A minibinder for bacterial 3-dehydroquinate dehydratase

How does a small protein hold on to a surface that mixes exposed backbone, greasy side chains and arginines? Backbone groups need hydrogen-bond partners, nonpolar groups need cover, and charges need water or a countercharge. That was the problem posed by this site on bacterial 3-dehydroquinate dehydratase. All structures and effects described here came from computation, and none was measured in an experiment.

The target sequence was: MRILIINGPNLELTGRREPAHYGTASLSEIEAELRKWAEKWSEESGKPLELEFFQSNSEGELVNKLNSAHKGFDGVVINPGGLTHYSLALRDSIAALPIPKVEVHMSNLFAREPFRRRSVTAPVTNGVICGFGKESYLLALTWLVEKGHDTGR

The starting binder, of 86 residues, was: GPDSVKTVVEFEKKDGGKVELTVTVFYRNGKPAAVVVQHKVTNPNDMVLEIDVDKDENVTIRIEDDDGDEVVIEIDPDGNVTVTIN

The binder's third strand paired with the target's backbone from Asn126 to Cys130, and its fourth strand with target Arg117 and Ser119. Every change below was made in the binder, on the running best, which at first was this starting design.

The first variant changed Pro32 to Leu, Val48 to Ile and Glu50 to Ser, and it underperformed in silico. Leu32 made a backbone hydrogen bond to target Asn108, but binder Ala33 lost its own. Ile48 still leaned on target Arg118, while Ser50 gave up the glutamate's contact with target Arg117. Removing an acid beside arginines may have been the cost.

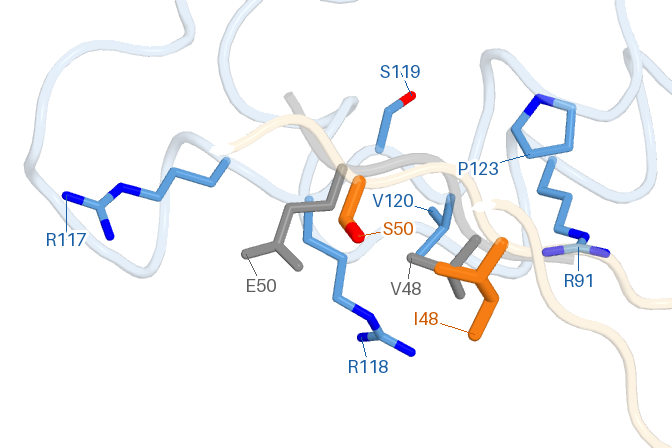
Val48 to Ile and Glu50 to Ser near target Arg117 and Arg118, with old side chains gray, new ones orange and target residues blue. Only one of the repeated predictions is pictured each time, with dashes for its possible hydrogen bonds; only those that persist from model to model count as bonds in the text.

Next came Val36 to Ala, Val37 to Pro and Asp52 to Asn, and the predicted effect was strongly negative. No reliable binding pose emerged. Val36 had covered target Ile129, Val37 had paired with the backbone of target Val128, and Asp52 had formed a salt bridge with target Arg117. Proline lacks the amide hydrogen used in strand pairing, making it a likely culprit, though each change removed something.

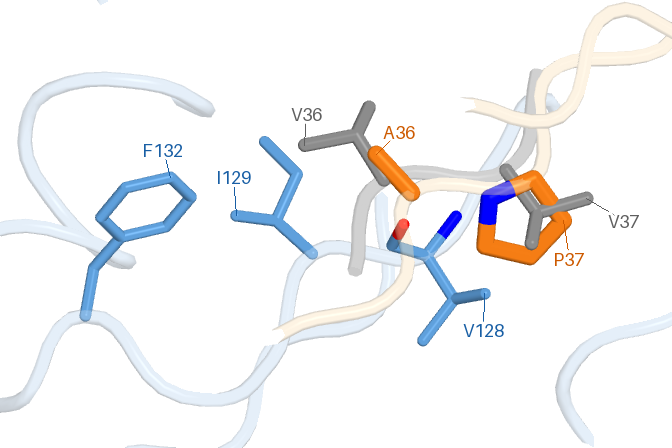
Val37 to Pro and Val36 to Ala, laid onto the earlier pose beside target Val128, Ile129 and Phe132.

With Ala33 to Thr and Val37 to Ile, the design came out ahead in the prediction and became the running best. Thr33 kept the backbone bond to target Asn108, and Ile37 kept the pairing with target Val128 but no longer nestled against it. The contacts did not explain the gain, although both new residues are beta-branched and suit strands.

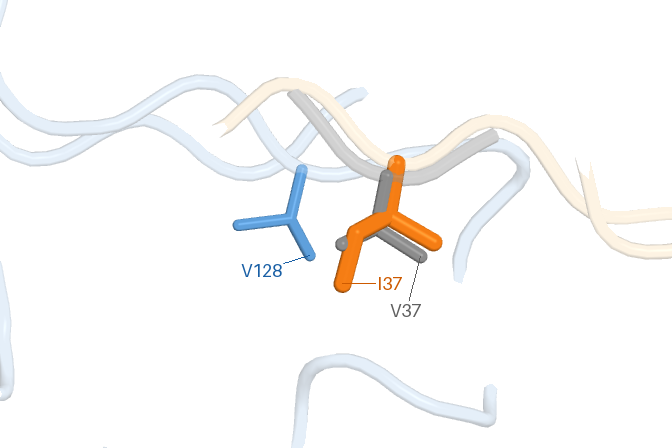
Val37 to Ile beside target Val128.

A variant carrying Val35 to Ile, His39 to Gln and Met47 to Asp was expected to be a stronger binder, and was carried forward. On the target, Ile35 still met Phe110 and paired with Cys130. Gln39 preserved the histidine's hydrogen bonds to the backbone of target Ala122, Thr125 and Asn126, while touching less of that loop. Asp47 retained a backbone bond to target Arg91, and its negative charge may have suited that neighborhood. No single change could be credited.

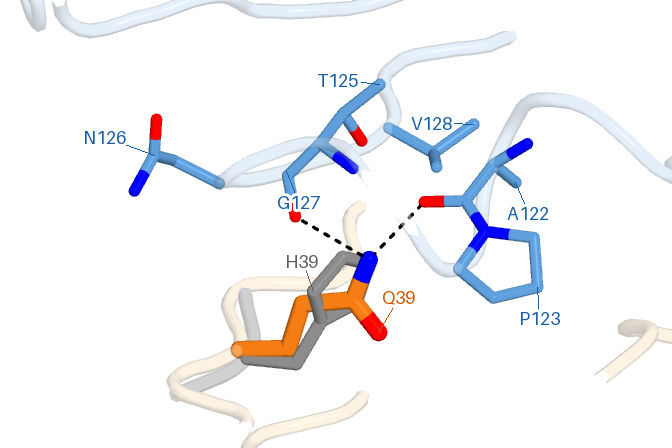
His39 to Gln among target Ala122, Pro123, Thr125 and Asn126.

Ala34 to Asn together with Leu49 to Ile was predicted to be very damaging. Ala34 had lain against target Gly131 and Phe132, and asparagine traded the close fit on the glycine for a hydrogen bond to its backbone. Ile49 kept the leucine's partners, target Ser119, Ala122 and Pro123. A larger polar group may have fitted poorly at position 34, or branching at 49 may have mattered.

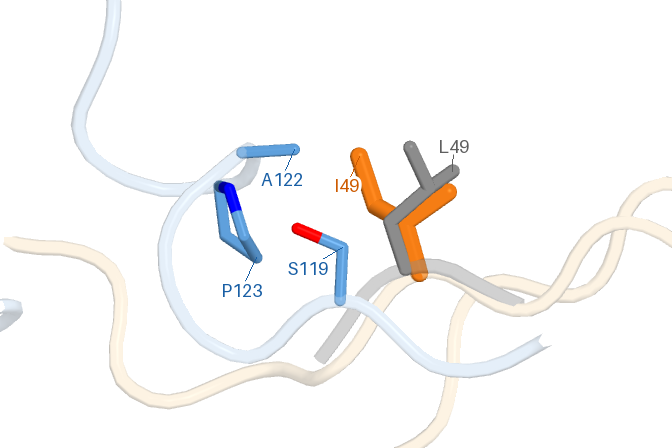
Leu49 to Ile beside target Ser119, Ala122 and Pro123.

Changing Lys40 to Arg and Val48 to Ile left the prediction essentially level, so the running best stood. Position 40 had no lasting contact with the target either way, and Ile48 rested on target Arg118 as valine had. This suggested that Ile48 had not caused the first variant's decline.

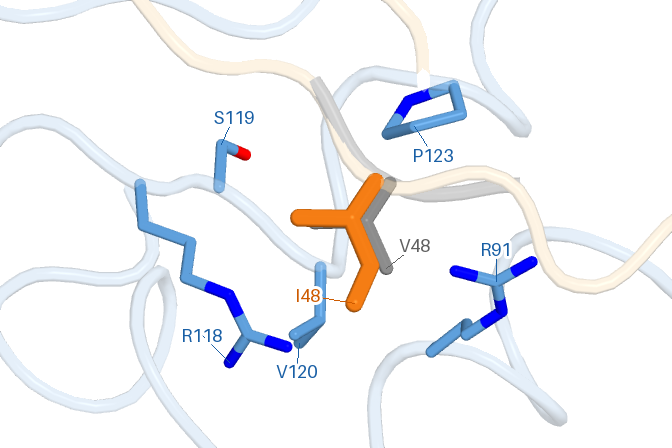
Val48 to Ile beside target Arg118.

The combination of Leu49 to Phe and Val53 to Asp fell far behind in the prediction. Phe49 held the same target partners as leucine. Asp53 gained a hydrogen bond to target Asn108 and touched Ala111, but put a carboxylate against target Phe110, where valine had been. Stripping water from that charge was plausibly expensive, though the bulk of Phe49 could also have contributed.

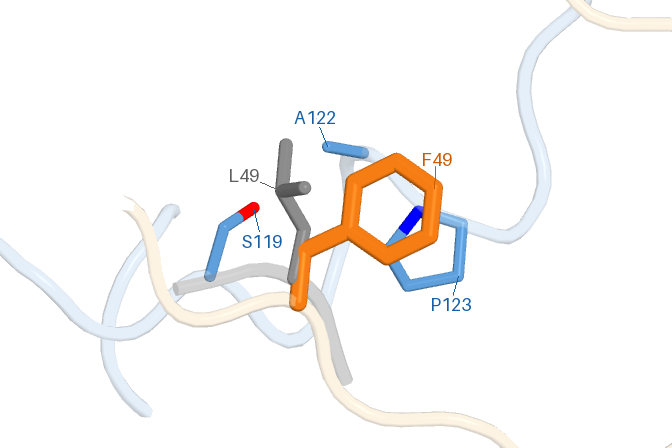
Leu49 to Phe beside target Ser119, Ala122 and Pro123.

Phe26 to Trp, Ile35 to Val and Val48 to Phe were predicted to be tolerated, with no gain, and were not kept. Trp26 still covered target Phe132, and Val35 kept the isoleucine's contacts. Phe48 reached target Val120 as well as Arg118, but the binder's loop at residues 44 to 47 lost some contacts. Position 48 appeared to accept a range of nonpolar sizes.

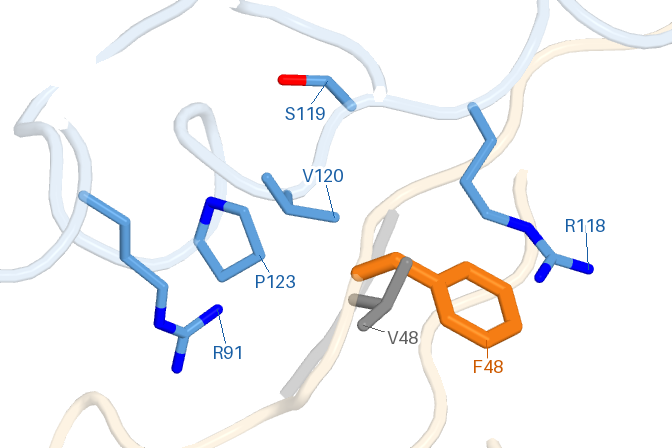
Val48 to Phe near target Arg118 and Val120.

The variant with Val36 to Ile and Val41 to Ile outperformed the running best in silico and replaced it. Ile36 lay against target Ile129 and Phe132, as valine had by then, while Ile41 reached target Pro123, which valine had not steadily touched. Binder Pro44 also settled against Pro123 and made a backbone bond to target Arg91, and Gln39 added a hydrogen bond to target Thr125. Slightly longer side chains probably filled out the nonpolar interface.

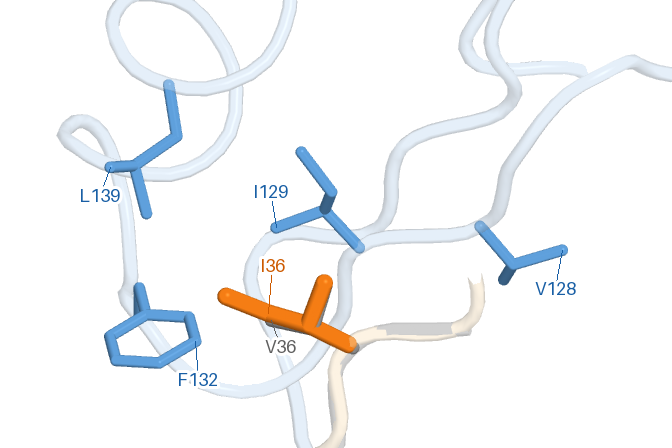
Val36 to Ile near target Ile129 and Phe132.

For Thr7 to Val, Glu50 to Asp and Ile63 to Leu, the predicted effect was neutral, and nothing was adopted. Position 7 stayed off the interface. The shorter Asp50 still touched target Arg118 but lost the salt bridge that glutamate had been making, while Leu63 newly reached target Pro123. The loss and the gain may have cancelled.

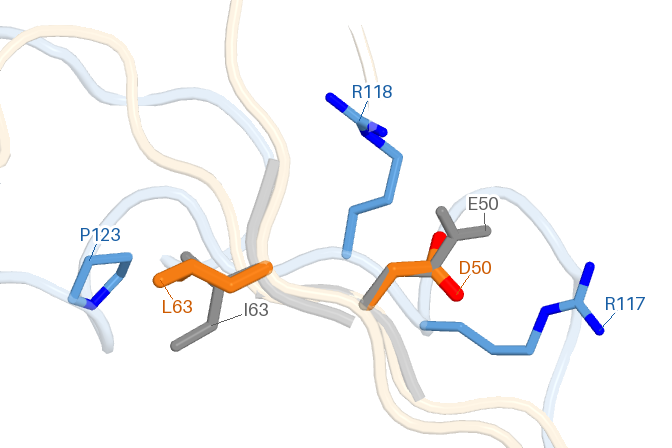
Glu50 to Asp and Ile63 to Leu with target Arg117, Arg118 and Pro123.

Ile35 to Arg with Glu50 to Leu was expected to give a much weaker binder. The pose shifted. Arg35 kept the pairing with target Cys130 and hydrogen-bonded to target Asn108, but brought a long, charged chain beside target Phe110. Leu50 abandoned target Arg118, salt bridge included, and only grazed the neighboring loop. Both changes made the binder more positive, presumably a poor match for an arginine-bearing site.

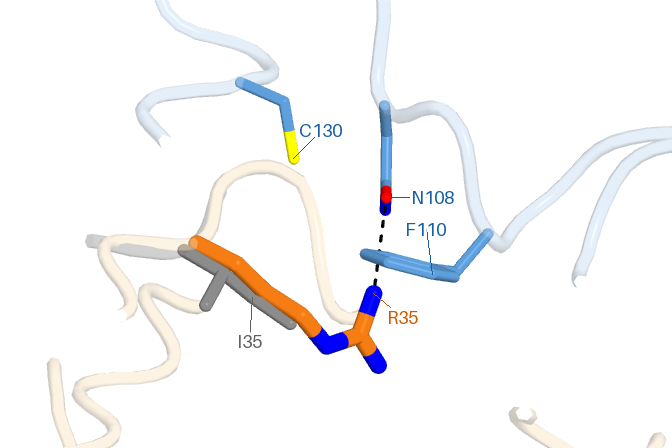
Ile35 to Arg beside target Asn108, Phe110 and Cys130.

Glu50 to Asp and Ile63 to Leu, now without the change at position 7, came out even in the prediction and were set aside. Again the salt bridge to target Arg118 went and a contact with target Pro123 appeared, so Val7 had apparently mattered little.

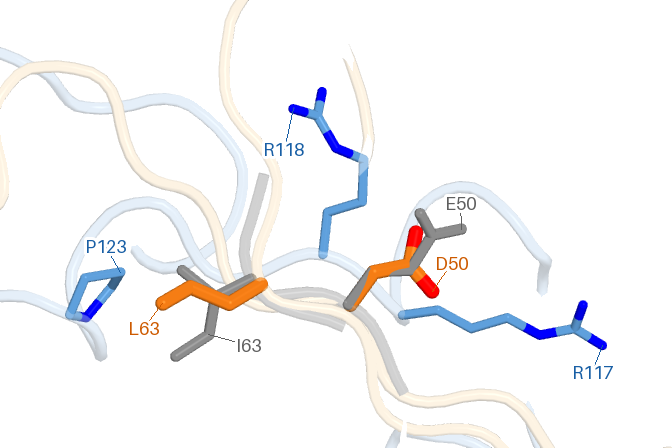
Glu50 to Asp and Ile63 to Leu near target Arg118 and Pro123.

A variant with Ile37 to Val, Leu49 to Met and Val53 to Thr underperformed in silico. Val37 and Met49 kept their predecessors' contacts, but Thr53 only brushed target Phe110, and binder Thr33 lost its bond to target Asn108. As with aspartate, polarity at position 53 may have been unwelcome, although this variant also undid part of an earlier gain.

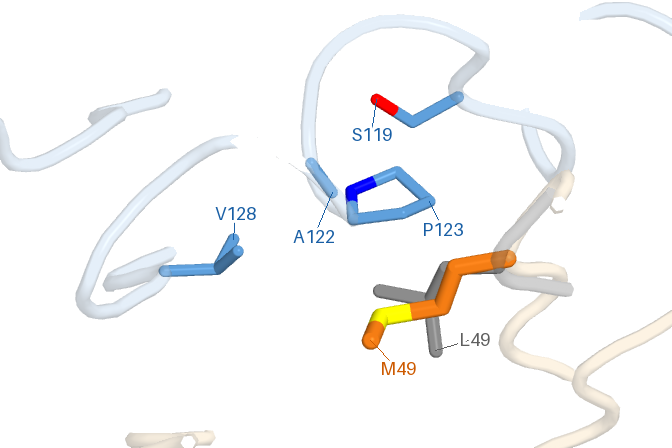
Leu49 to Met near target Ser119, Ala122 and Pro123.

The predicted effect of Asn29 to Asp with Glu50 to Asp was negative. Loop position 29 had no regular target partner before or after. Asp50 once more lost the salt bridge to target Arg118, and binder Pro44 slipped off target Pro123. Leu63 was absent this time, which fitted the idea that it had compensated, though Asp29 could not be ruled out.

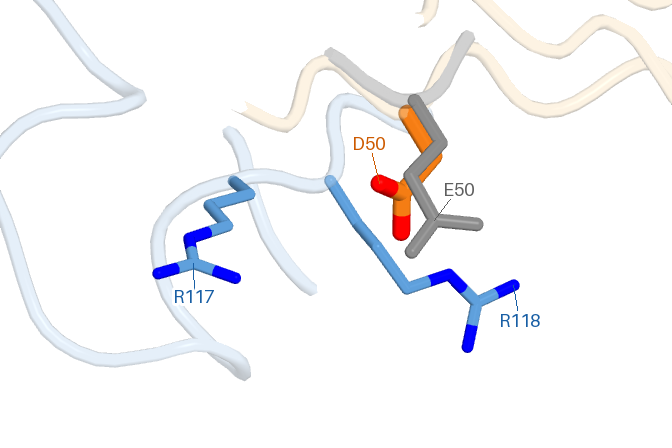
Glu50 to Asp beside target Arg117 and Arg118.

Ala34 to Thr and Glu50 to Pro were predicted to be severely damaging. The complex could not be modelled with confidence. Threonine may have crowded the spot where alanine met target Gly131 and Phe132. Proline removed the acid facing target Arg118 and probably distorted the fourth strand, between residues that paired with the target's backbone.

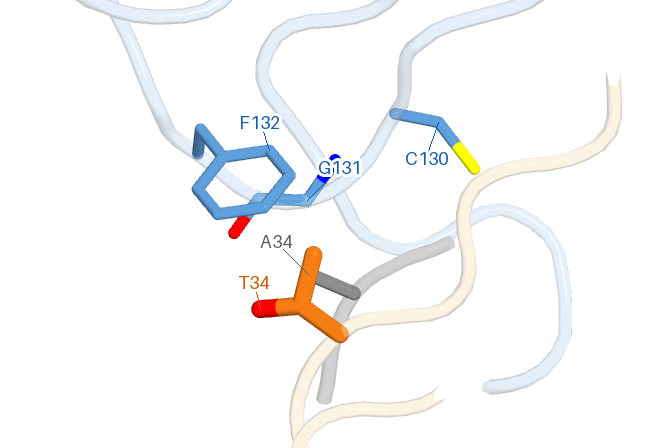
Ala34 to Thr, laid onto the earlier pose beside target Gly131 and Phe132.

With Thr33 to Ser and Asp47 to Pro, the design came out behind in the prediction. Both positions kept their backbone bonds, to target Asn108 and Arg91 respectively, and binder Asp46 gained a salt bridge to Arg91. However, binder Pro32 lost its bond to Asn108, and binder Gln38 its bond to target Trp143. Small backbone adjustments may have spread along the third strand.

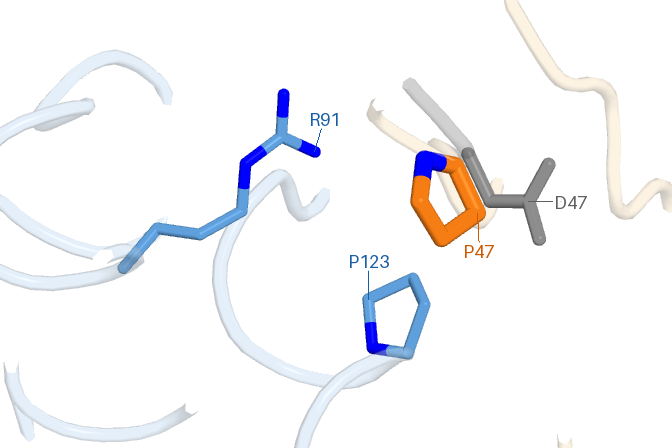
Asp47 to Pro beside target Arg91 and Pro123.

The best design overall was therefore the one that introduced Ile36 and Ile41, while also carrying Thr33, Ile35, Ile37, Gln39 and Asp47. It was predicted to bind far better than the starting design, with a confidently modelled interface.

Its sequence was: GPDSVKTVVEFEKKDGGKVELTVTVFYRNGKPTAIIIQQKITNPNDDVLEIDVDKDENVTIRIEDDDGDEVVIEIDPDGNVTVTIN

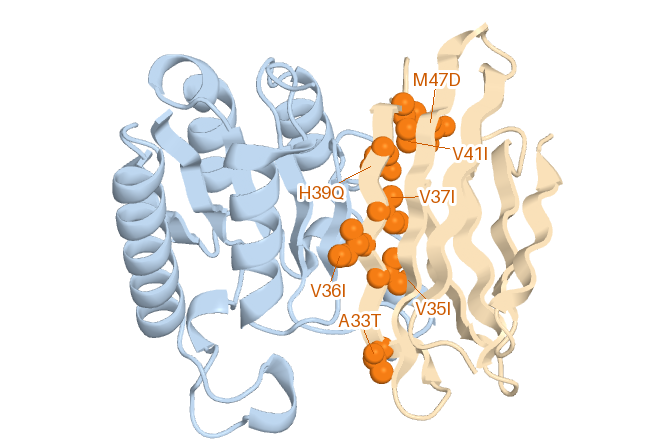
The final complex, with the target pale blue, the binder pale orange and the side chains that differ from the start as orange spheres.

What did this target want? The predictions favored intact strands, with binder positions 35, 37 and 39 pairing with target Cys130, Val128 and Asn126, and positions 49 and 51 with target Ser119 and Arg117. They favored nonpolar side chains at 35, 51 and 53 around target Phe110, at 26 and 36 by target Phe132, and at 41 and 49 by target Pro123, where no replacement for binder Leu49 came out well. The best design also had a small alanine at 34, a hydrogen-bonding glutamine at 39, and acids at 50, 52 and 64 facing target Arg117 and Arg118. With the caution that changes were always tried in groups, the predictions argued against new prolines within the paired strands, larger residues at 34, polar or charged groups against target Phe110, and loss of the acid at 50.